# Nanobody substitutions against a chagasin domain protein

The target is proteinase inhibitor I42 chagasin domain-containing protein.

Target sequence: MSFYNDPEIPIKVILGQTFTISLESIPSTGYTWEANYDSTVIELLKPQRFVPNTSAVGGSGLELFDFQTKQHGKTQIKMKMQREWEETPKEVKIFEVHIE

Starting nanobody (the binder), numbered sequentially along the chain: QVQLVESGGGLVQPGGSLRLSCAASGFTFSLKSMAWFRQAPGKEREGVSWLFVGYDLTTYVDSVKDRFTISRHNANNTVYLQMNMLKPEDTAIYYCAASSSLIMNDLREHFAYWGQGTQVTVSS

All structures and binding outcomes here are computed, and none has been tested experimentally.

## Trial 1: leucine in place of Tyr55

Problem: What does leucine in place of Tyr55, in the binder's CDR2 loop, do?

Solution: The variant is predicted to bind worse than the baseline, the best design so far. Tyrosine lies against target Val51, Pro52, Asn53, Gly61 and Leu62, while leucine yields no reliable pose. This patch probably needs a broad ring.

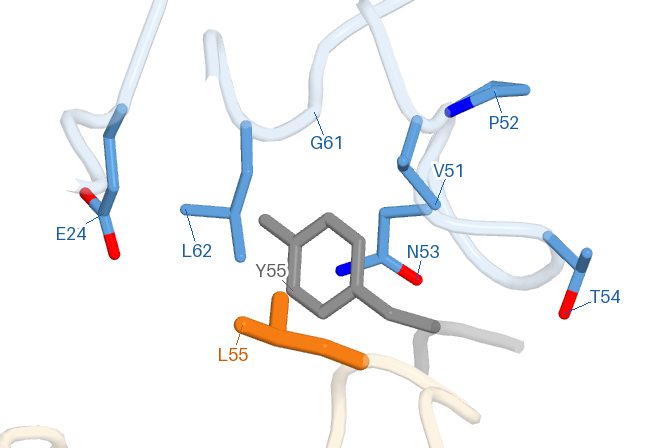
Leucine (orange) in place of Tyr55 (gray), with target residues (blue) including Val51, Pro52 and Leu62. Throughout, dashed lines are the polar contacts of just the one model drawn; the text goes by what most predictions agree on, which may be fewer bonds.

## Trial 2: glycine in place of Leu57

Problem: How does glycine in place of CDR2's Leu57 fare?

Solution: It brings a predicted loss. Leucine rests on target Phe3, and with glycine the placement becomes uncertain, plausibly because that hydrophobic contact is gone.

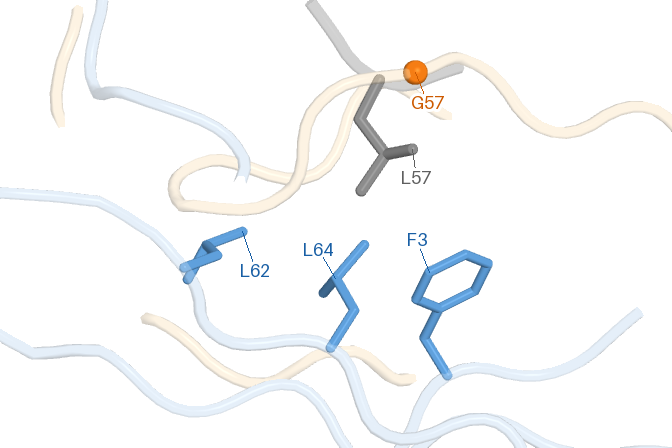
Glycine in place of Leu57, laid onto the baseline pose near target Phe3, Leu62 and Leu64.

## Trial 3: tryptophan in place of His110

Problem: What follows from tryptophan in place of His110 in CDR3?

Solution: The variant is expected to be a weaker binder. Histidine sits against target Ile9, whereas tryptophan leaves the pose unresolved. Its larger ring system may not fit.

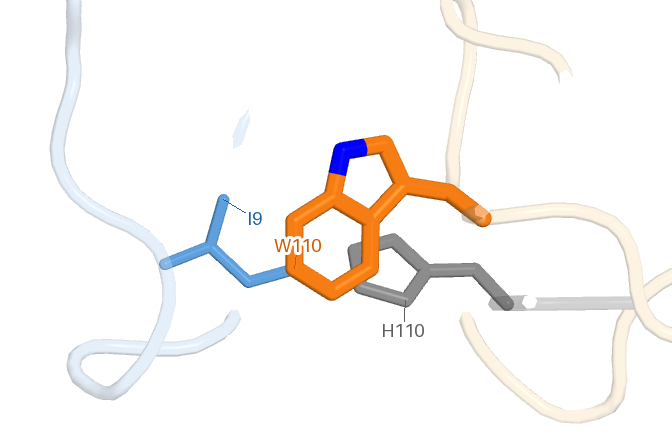
Tryptophan in place of His110, beside target Ile9.

## Trial 4: histidine in place of Tyr55

Problem: How does histidine in place of Tyr55 compare?

Solution: It is predicted to bind worse. No dependable pose emerges, and the smaller, more polar ring seems a poor substitute for tyrosine across target Val51, Pro52 and Leu62.

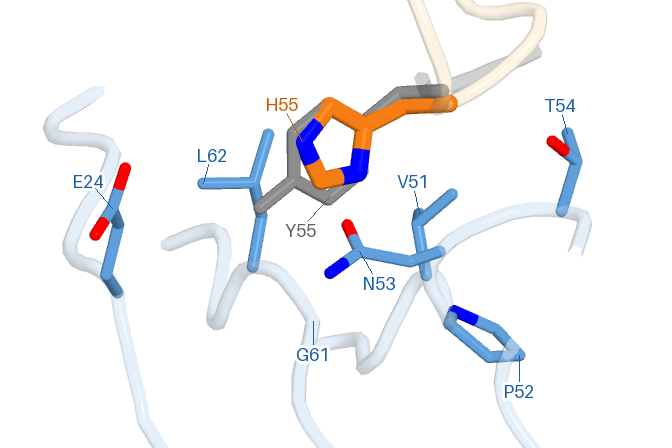
Histidine in place of Tyr55, near target Val51, Pro52 and Leu62.

## Trial 5: isoleucine in place of Leu31

Problem: What does isoleucine in place of Leu31 do in CDR1?

Solution: Predicted binding is about the same, so the baseline stays. Neither side chain keeps steady contact with the target. Binder Tyr55 gains a hydrogen bond to target Glu24, without evident benefit.

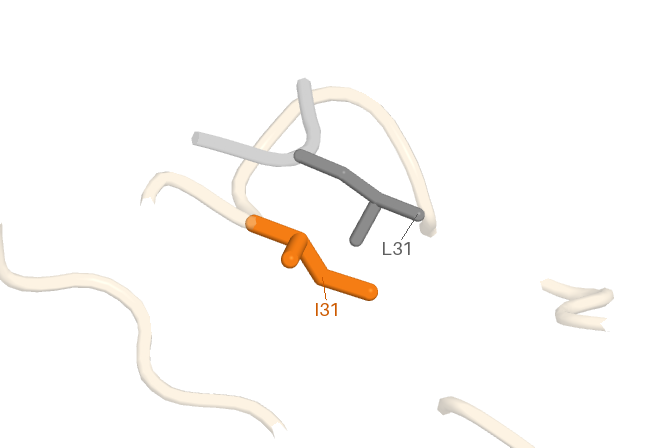
Isoleucine in place of Leu31, with no target residue close enough to show.

## Trial 6: valine in place of Thr59

Problem: Does valine in place of CDR2's Thr59 matter?

Solution: Little change in binding is predicted, and threonine stays. Both similarly shaped residues touch target Phe3, so the hydroxyl looks dispensable, although binder Phe52 loses its own contact with Phe3.

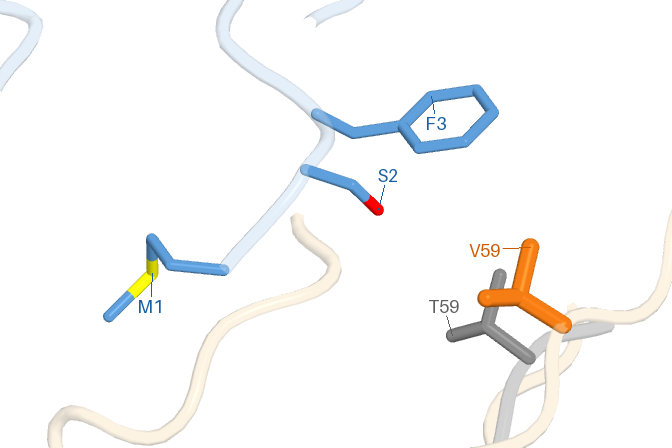
Valine in place of Thr59, near target Met1, Ser2 and Phe3.

## Trial 7: arginine in place of Tyr55

Problem: What happens with arginine in place of Tyr55?

Solution: The result is a predicted loss. The complex cannot be placed with confidence, and a flexible, charged chain probably covers the largely nonpolar target patch less well than tyrosine.

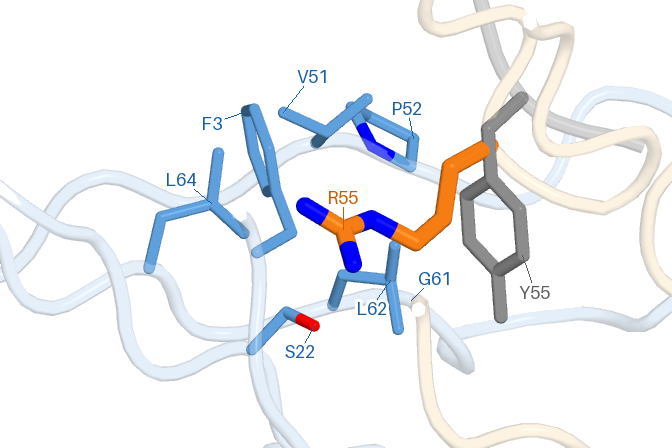
Arginine in place of Tyr55, laid onto the baseline pose near target Val51, Pro52 and Leu62.

## Trial 8: phenylalanine in place of Leu102

Problem: How does phenylalanine in place of CDR3's Leu102 fare?

Solution: The variant is expected to be a stronger binder and becomes the baseline. Phenylalanine keeps leucine's contacts with target Glu24 and Leu62 and trades a backbone hydrogen bond to Asn5 for packing against it. Binder Asn105 also gains a hydrogen bond to target Tyr4. The ring may fill this site more fully.

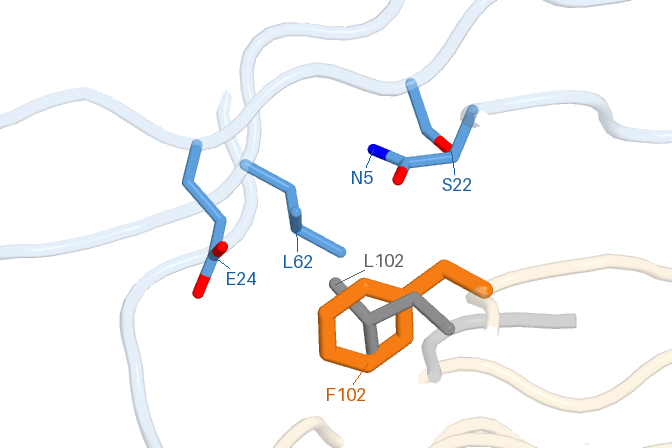
Phenylalanine in place of Leu102, among target Asn5, Ser22, Glu24 and Leu62.

## Trial 9: leucine in place of Ser101

Problem: What does leucine in place of Ser101 do in CDR3?

Solution: It is predicted to bind worse. Leucine presses on target Asp6, which serine only grazes, but binder Ile103 and Asn105 lose their contacts with target Tyr4. Those losses may outweigh the addition.

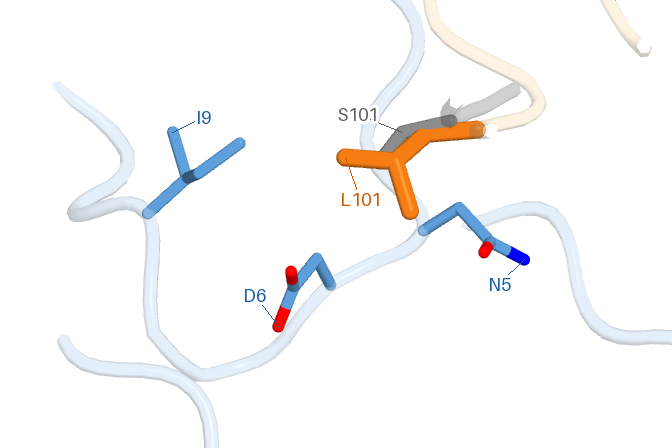
Leucine in place of Ser101, near target Asn5, Asp6 and Ile9.

## Trial 10: tyrosine in place of Asn105

Problem: What comes of tyrosine in place of CDR3's Asn105?

Solution: A large predicted loss follows. Asparagine hydrogen-bonds to target Tyr4, while tyrosine gives no trustworthy pose, perhaps because its ring crowds that strand.

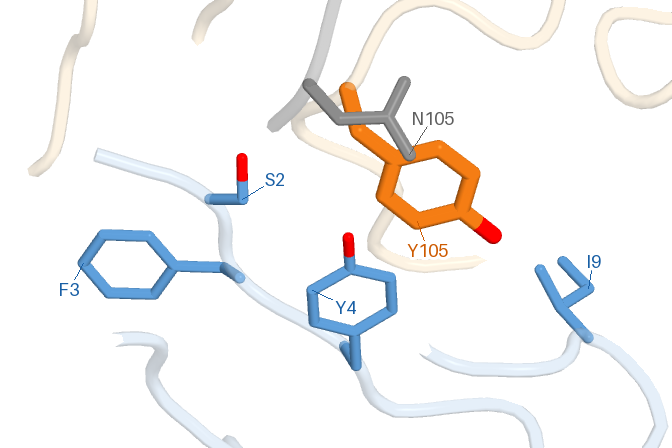
Tyrosine in place of Asn105, near target Ser2, Phe3, Tyr4 and Ile9.

## Trial 11: serine in place of Phe52

Problem: How does serine in place of CDR2's Phe52 compare?

Solution: The variant is expected to be a weaker binder. Serine loses the ring's contacts with target Phe3 and Leu62, and the pose shifts. Binder Thr59 and Tyr60 bond to target Met1 and binder Leu107 reaches Ile9, but binder Phe102 leaves Glu24 and Ile103 leaves Tyr4 and Ile9. The ring probably anchors the orientation.

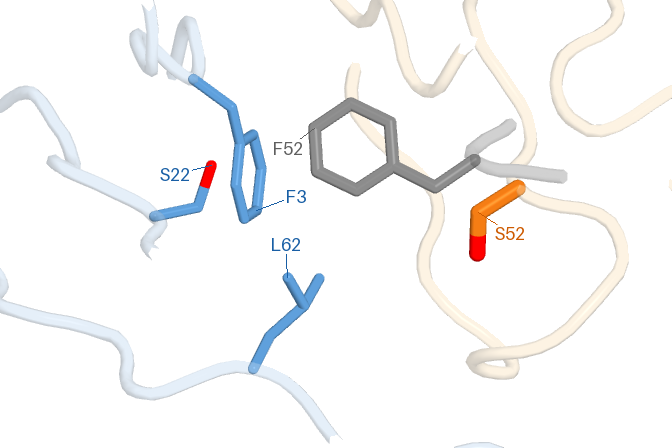
Serine in place of Phe52, near target Phe3, Ser22 and Leu62.

## Trial 12: glycine in place of Asp56

Problem: What does glycine in place of Asp56 do in CDR2?

Solution: It is predicted to bind far worse, and the pose becomes uncertain. Aspartate only brushes target Val51 and Thr54, so contacts explain little. Glycine may loosen the loop.

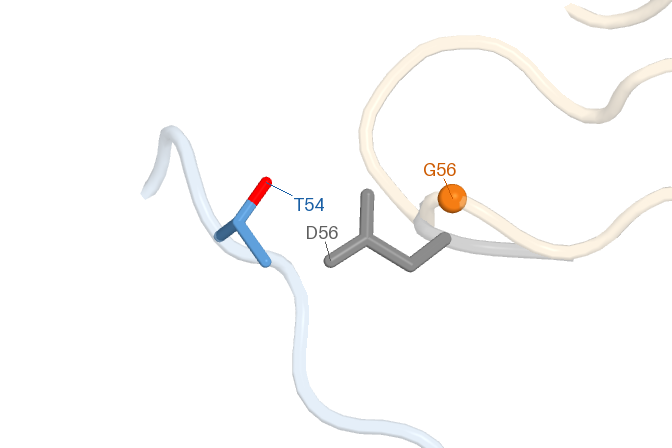
Glycine in place of Asp56, near target Thr54.

## Trial 13: arginine in place of Lys32

Problem: How does arginine in place of CDR1's Lys32 fare?

Solution: The predicted loss is large. Lysine forms a salt bridge with target Glu24, yet arginine gives no reliable pose despite its matching charge. Its bulkier tip may fit poorly.

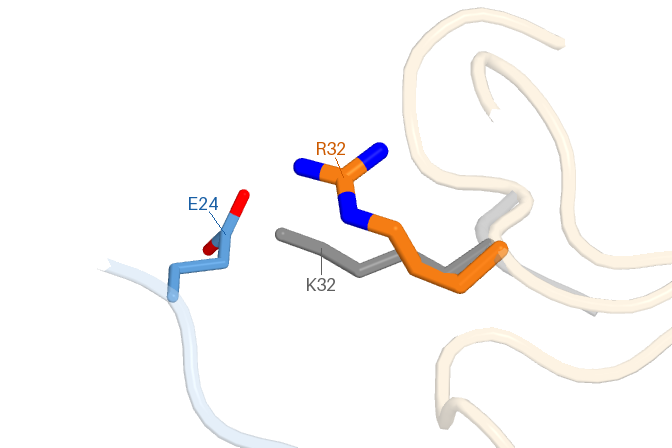
Arginine in place of Lys32, beside target Glu24.

## Trial 14: threonine in place of Asn105

Problem: What comes of threonine in place of Asn105?

Solution: A large predicted gain makes this the baseline. Asparagine's hydrogen bond to target Tyr4 gives way to light contact with Ser2 and Tyr4, while binder Phe102 leaves target Glu24 and binder His110 leaves Ile9. These contacts do not explain the gain, though a compact, branched residue may suit the loop's shape.

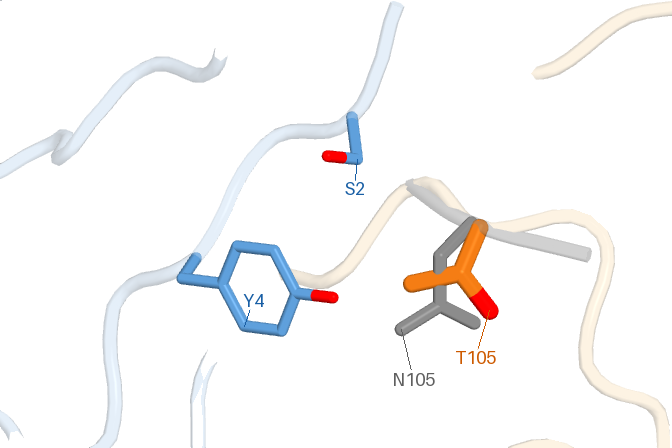
Threonine in place of Asn105, near target Ser2 and Tyr4.

## Trial 15: leucine in place of Ser101

Problem: What does leucine in place of Ser101 do with Thr105 present?

Solution: Predicted binding is essentially unchanged, so serine stays. Leucine firms up serine's faint contacts with target Asp6 and Ile9, and binder His110 regains Ile9. Unlike in trial 9, no Tyr4 contact is lost, which suggests that the substitution's cost depends on its neighbours.

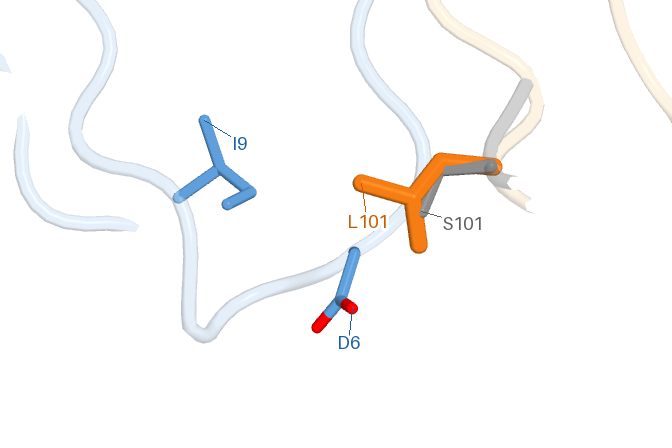
Leucine in place of Ser101, near target Asp6 and Ile9.

## Trial 16: tyrosine in place of Leu57

Problem: How does tyrosine in place of Leu57 compare?

Solution: The variant is expected to be a much weaker binder. Tyrosine keeps leucine's contacts with target Phe3 and Leu64, reaches Val51 and hydrogen-bonds to Arg49. Other binder residues gain contacts with target Met1 and Ser22. These additions leave the loss unexplained, and they show that more contacts need not mean a better design.

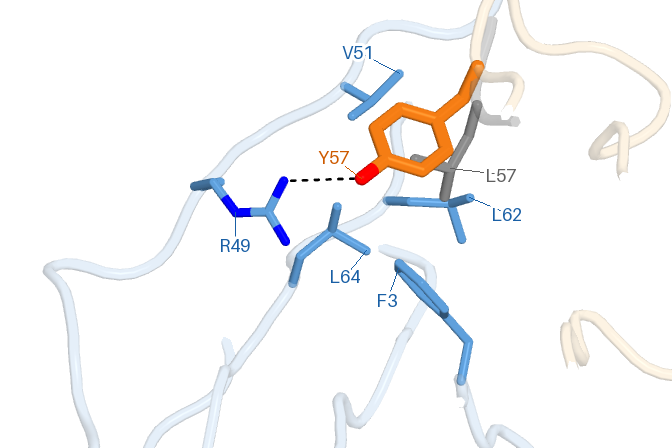
Tyrosine in place of Leu57, among target Phe3, Arg49, Val51 and Leu64.

## Trial 17: phenylalanine in place of Ile103

Problem: What follows from phenylalanine in place of CDR3's Ile103?

Solution: It is predicted to bind far worse. Isoleucine nestles against target Tyr4 and Ile9, while phenylalanine leaves the placement unresolved. The rigid ring may be too large here.

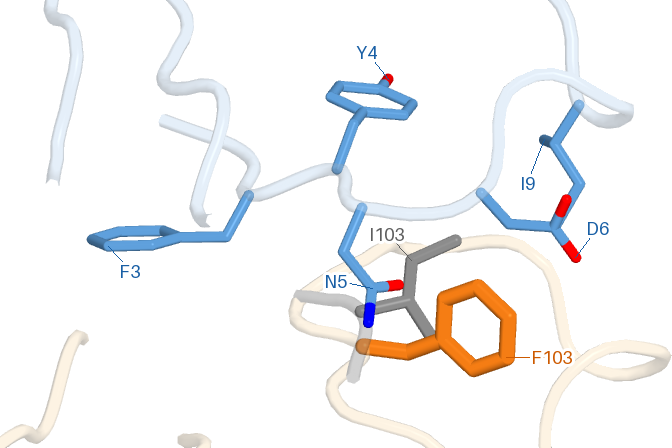
Phenylalanine in place of Ile103, near target Tyr4 and Ile9.

## Trial 18: threonine in place of Gly54

Problem: What does threonine in place of CDR2's Gly54 do?

Solution: It brings a large predicted loss. Threonine touches target Asn53 and still hydrogen-bonds to target Thr54, but glycine's backbone-to-backbone bond with that residue disappears. Binder Phe102 and His110 regain target Glu24 and Ile9, respectively. The loop may need a backbone shape that glycine adopts more easily.

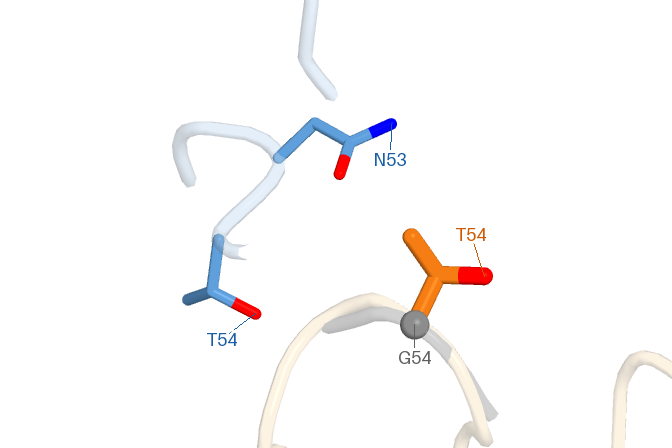
Threonine in place of binder Gly54, near target Asn53 and Thr54.

## Trial 19: serine in place of Phe29

Problem: How does serine in place of CDR1's Phe29 fare?

Solution: The variant is predicted to bind better and becomes the baseline. Neither residue steadily touches the target, but binder His110 regains target Ile9. Any effect is presumably indirect, and the contacts do not establish its cause.

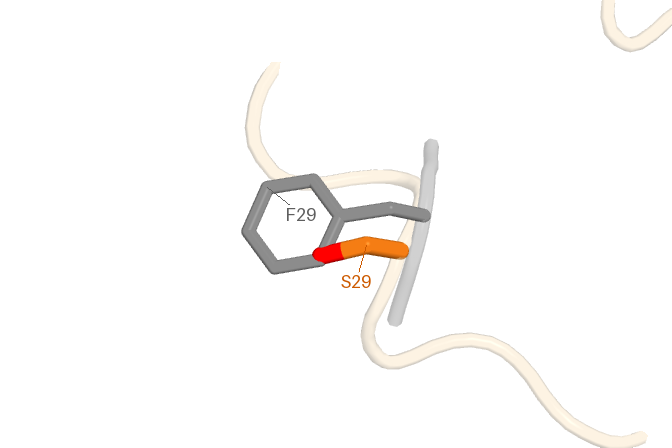
Serine in place of Phe29, with no target residue close enough to show.

## The final design

The best design carries serine in place of Phe29, phenylalanine in place of Leu102 and threonine in place of Asn105. It is expected to be a much stronger binder than the starting nanobody, and its interface is modelled with confidence.

Final sequence: QVQLVESGGGLVQPGGSLRLSCAASGFTSSLKSMAWFRQAPGKEREGVSWLFVGYDLTTYVDSVKDRFTISRHNANNTVYLQMNMLKPEDTAIYYCAASSSFIMTDLREHFAYWGQGTQVTVSS

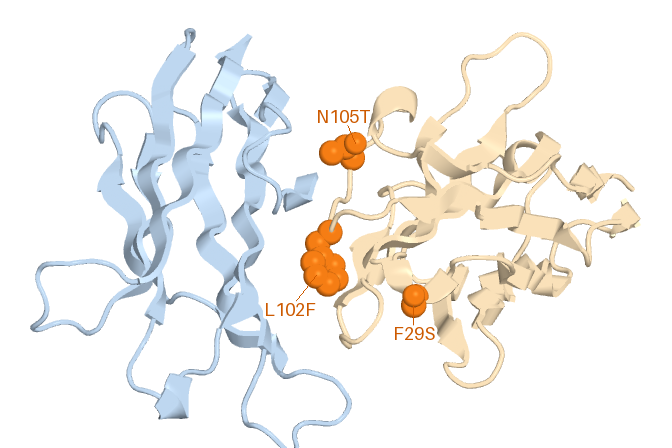
The final complex, with the target pale blue, the binder pale orange and the substituted side chains as orange spheres.

## What this target wants from a binder

The predictions favor hydrophobic cover for target Phe3, Leu62 and Leu64, supplied in CDR2 by aromatic Phe52 and medium-sized Leu57, with threonine or valine at 59. They also favor binder Tyr55 across the target's Val51 to Asn53 stretch, flanked by Asp56 and by Gly54, whose backbone bonds to target Thr54.

In CDR3, the favored residues are aromatic Phe102 against target Asn5 and Glu24, branched Ile103 and modestly sized His110 against Tyr4 and Ile9, and compact Thr105 against Tyr4. Binder Phe102 and Met104 also pair their backbones with target Asn5 and Phe3. In CDR1, the predictions prefer Ser29, and lysine over arginine at 32, although the lysine's salt bridge is not among the final contacts.

They disfavor large rings at binder positions 57, 103, 105 and 110, stripping back the side chains at 52, 56 or 57, and replacing Gly54 or Tyr55.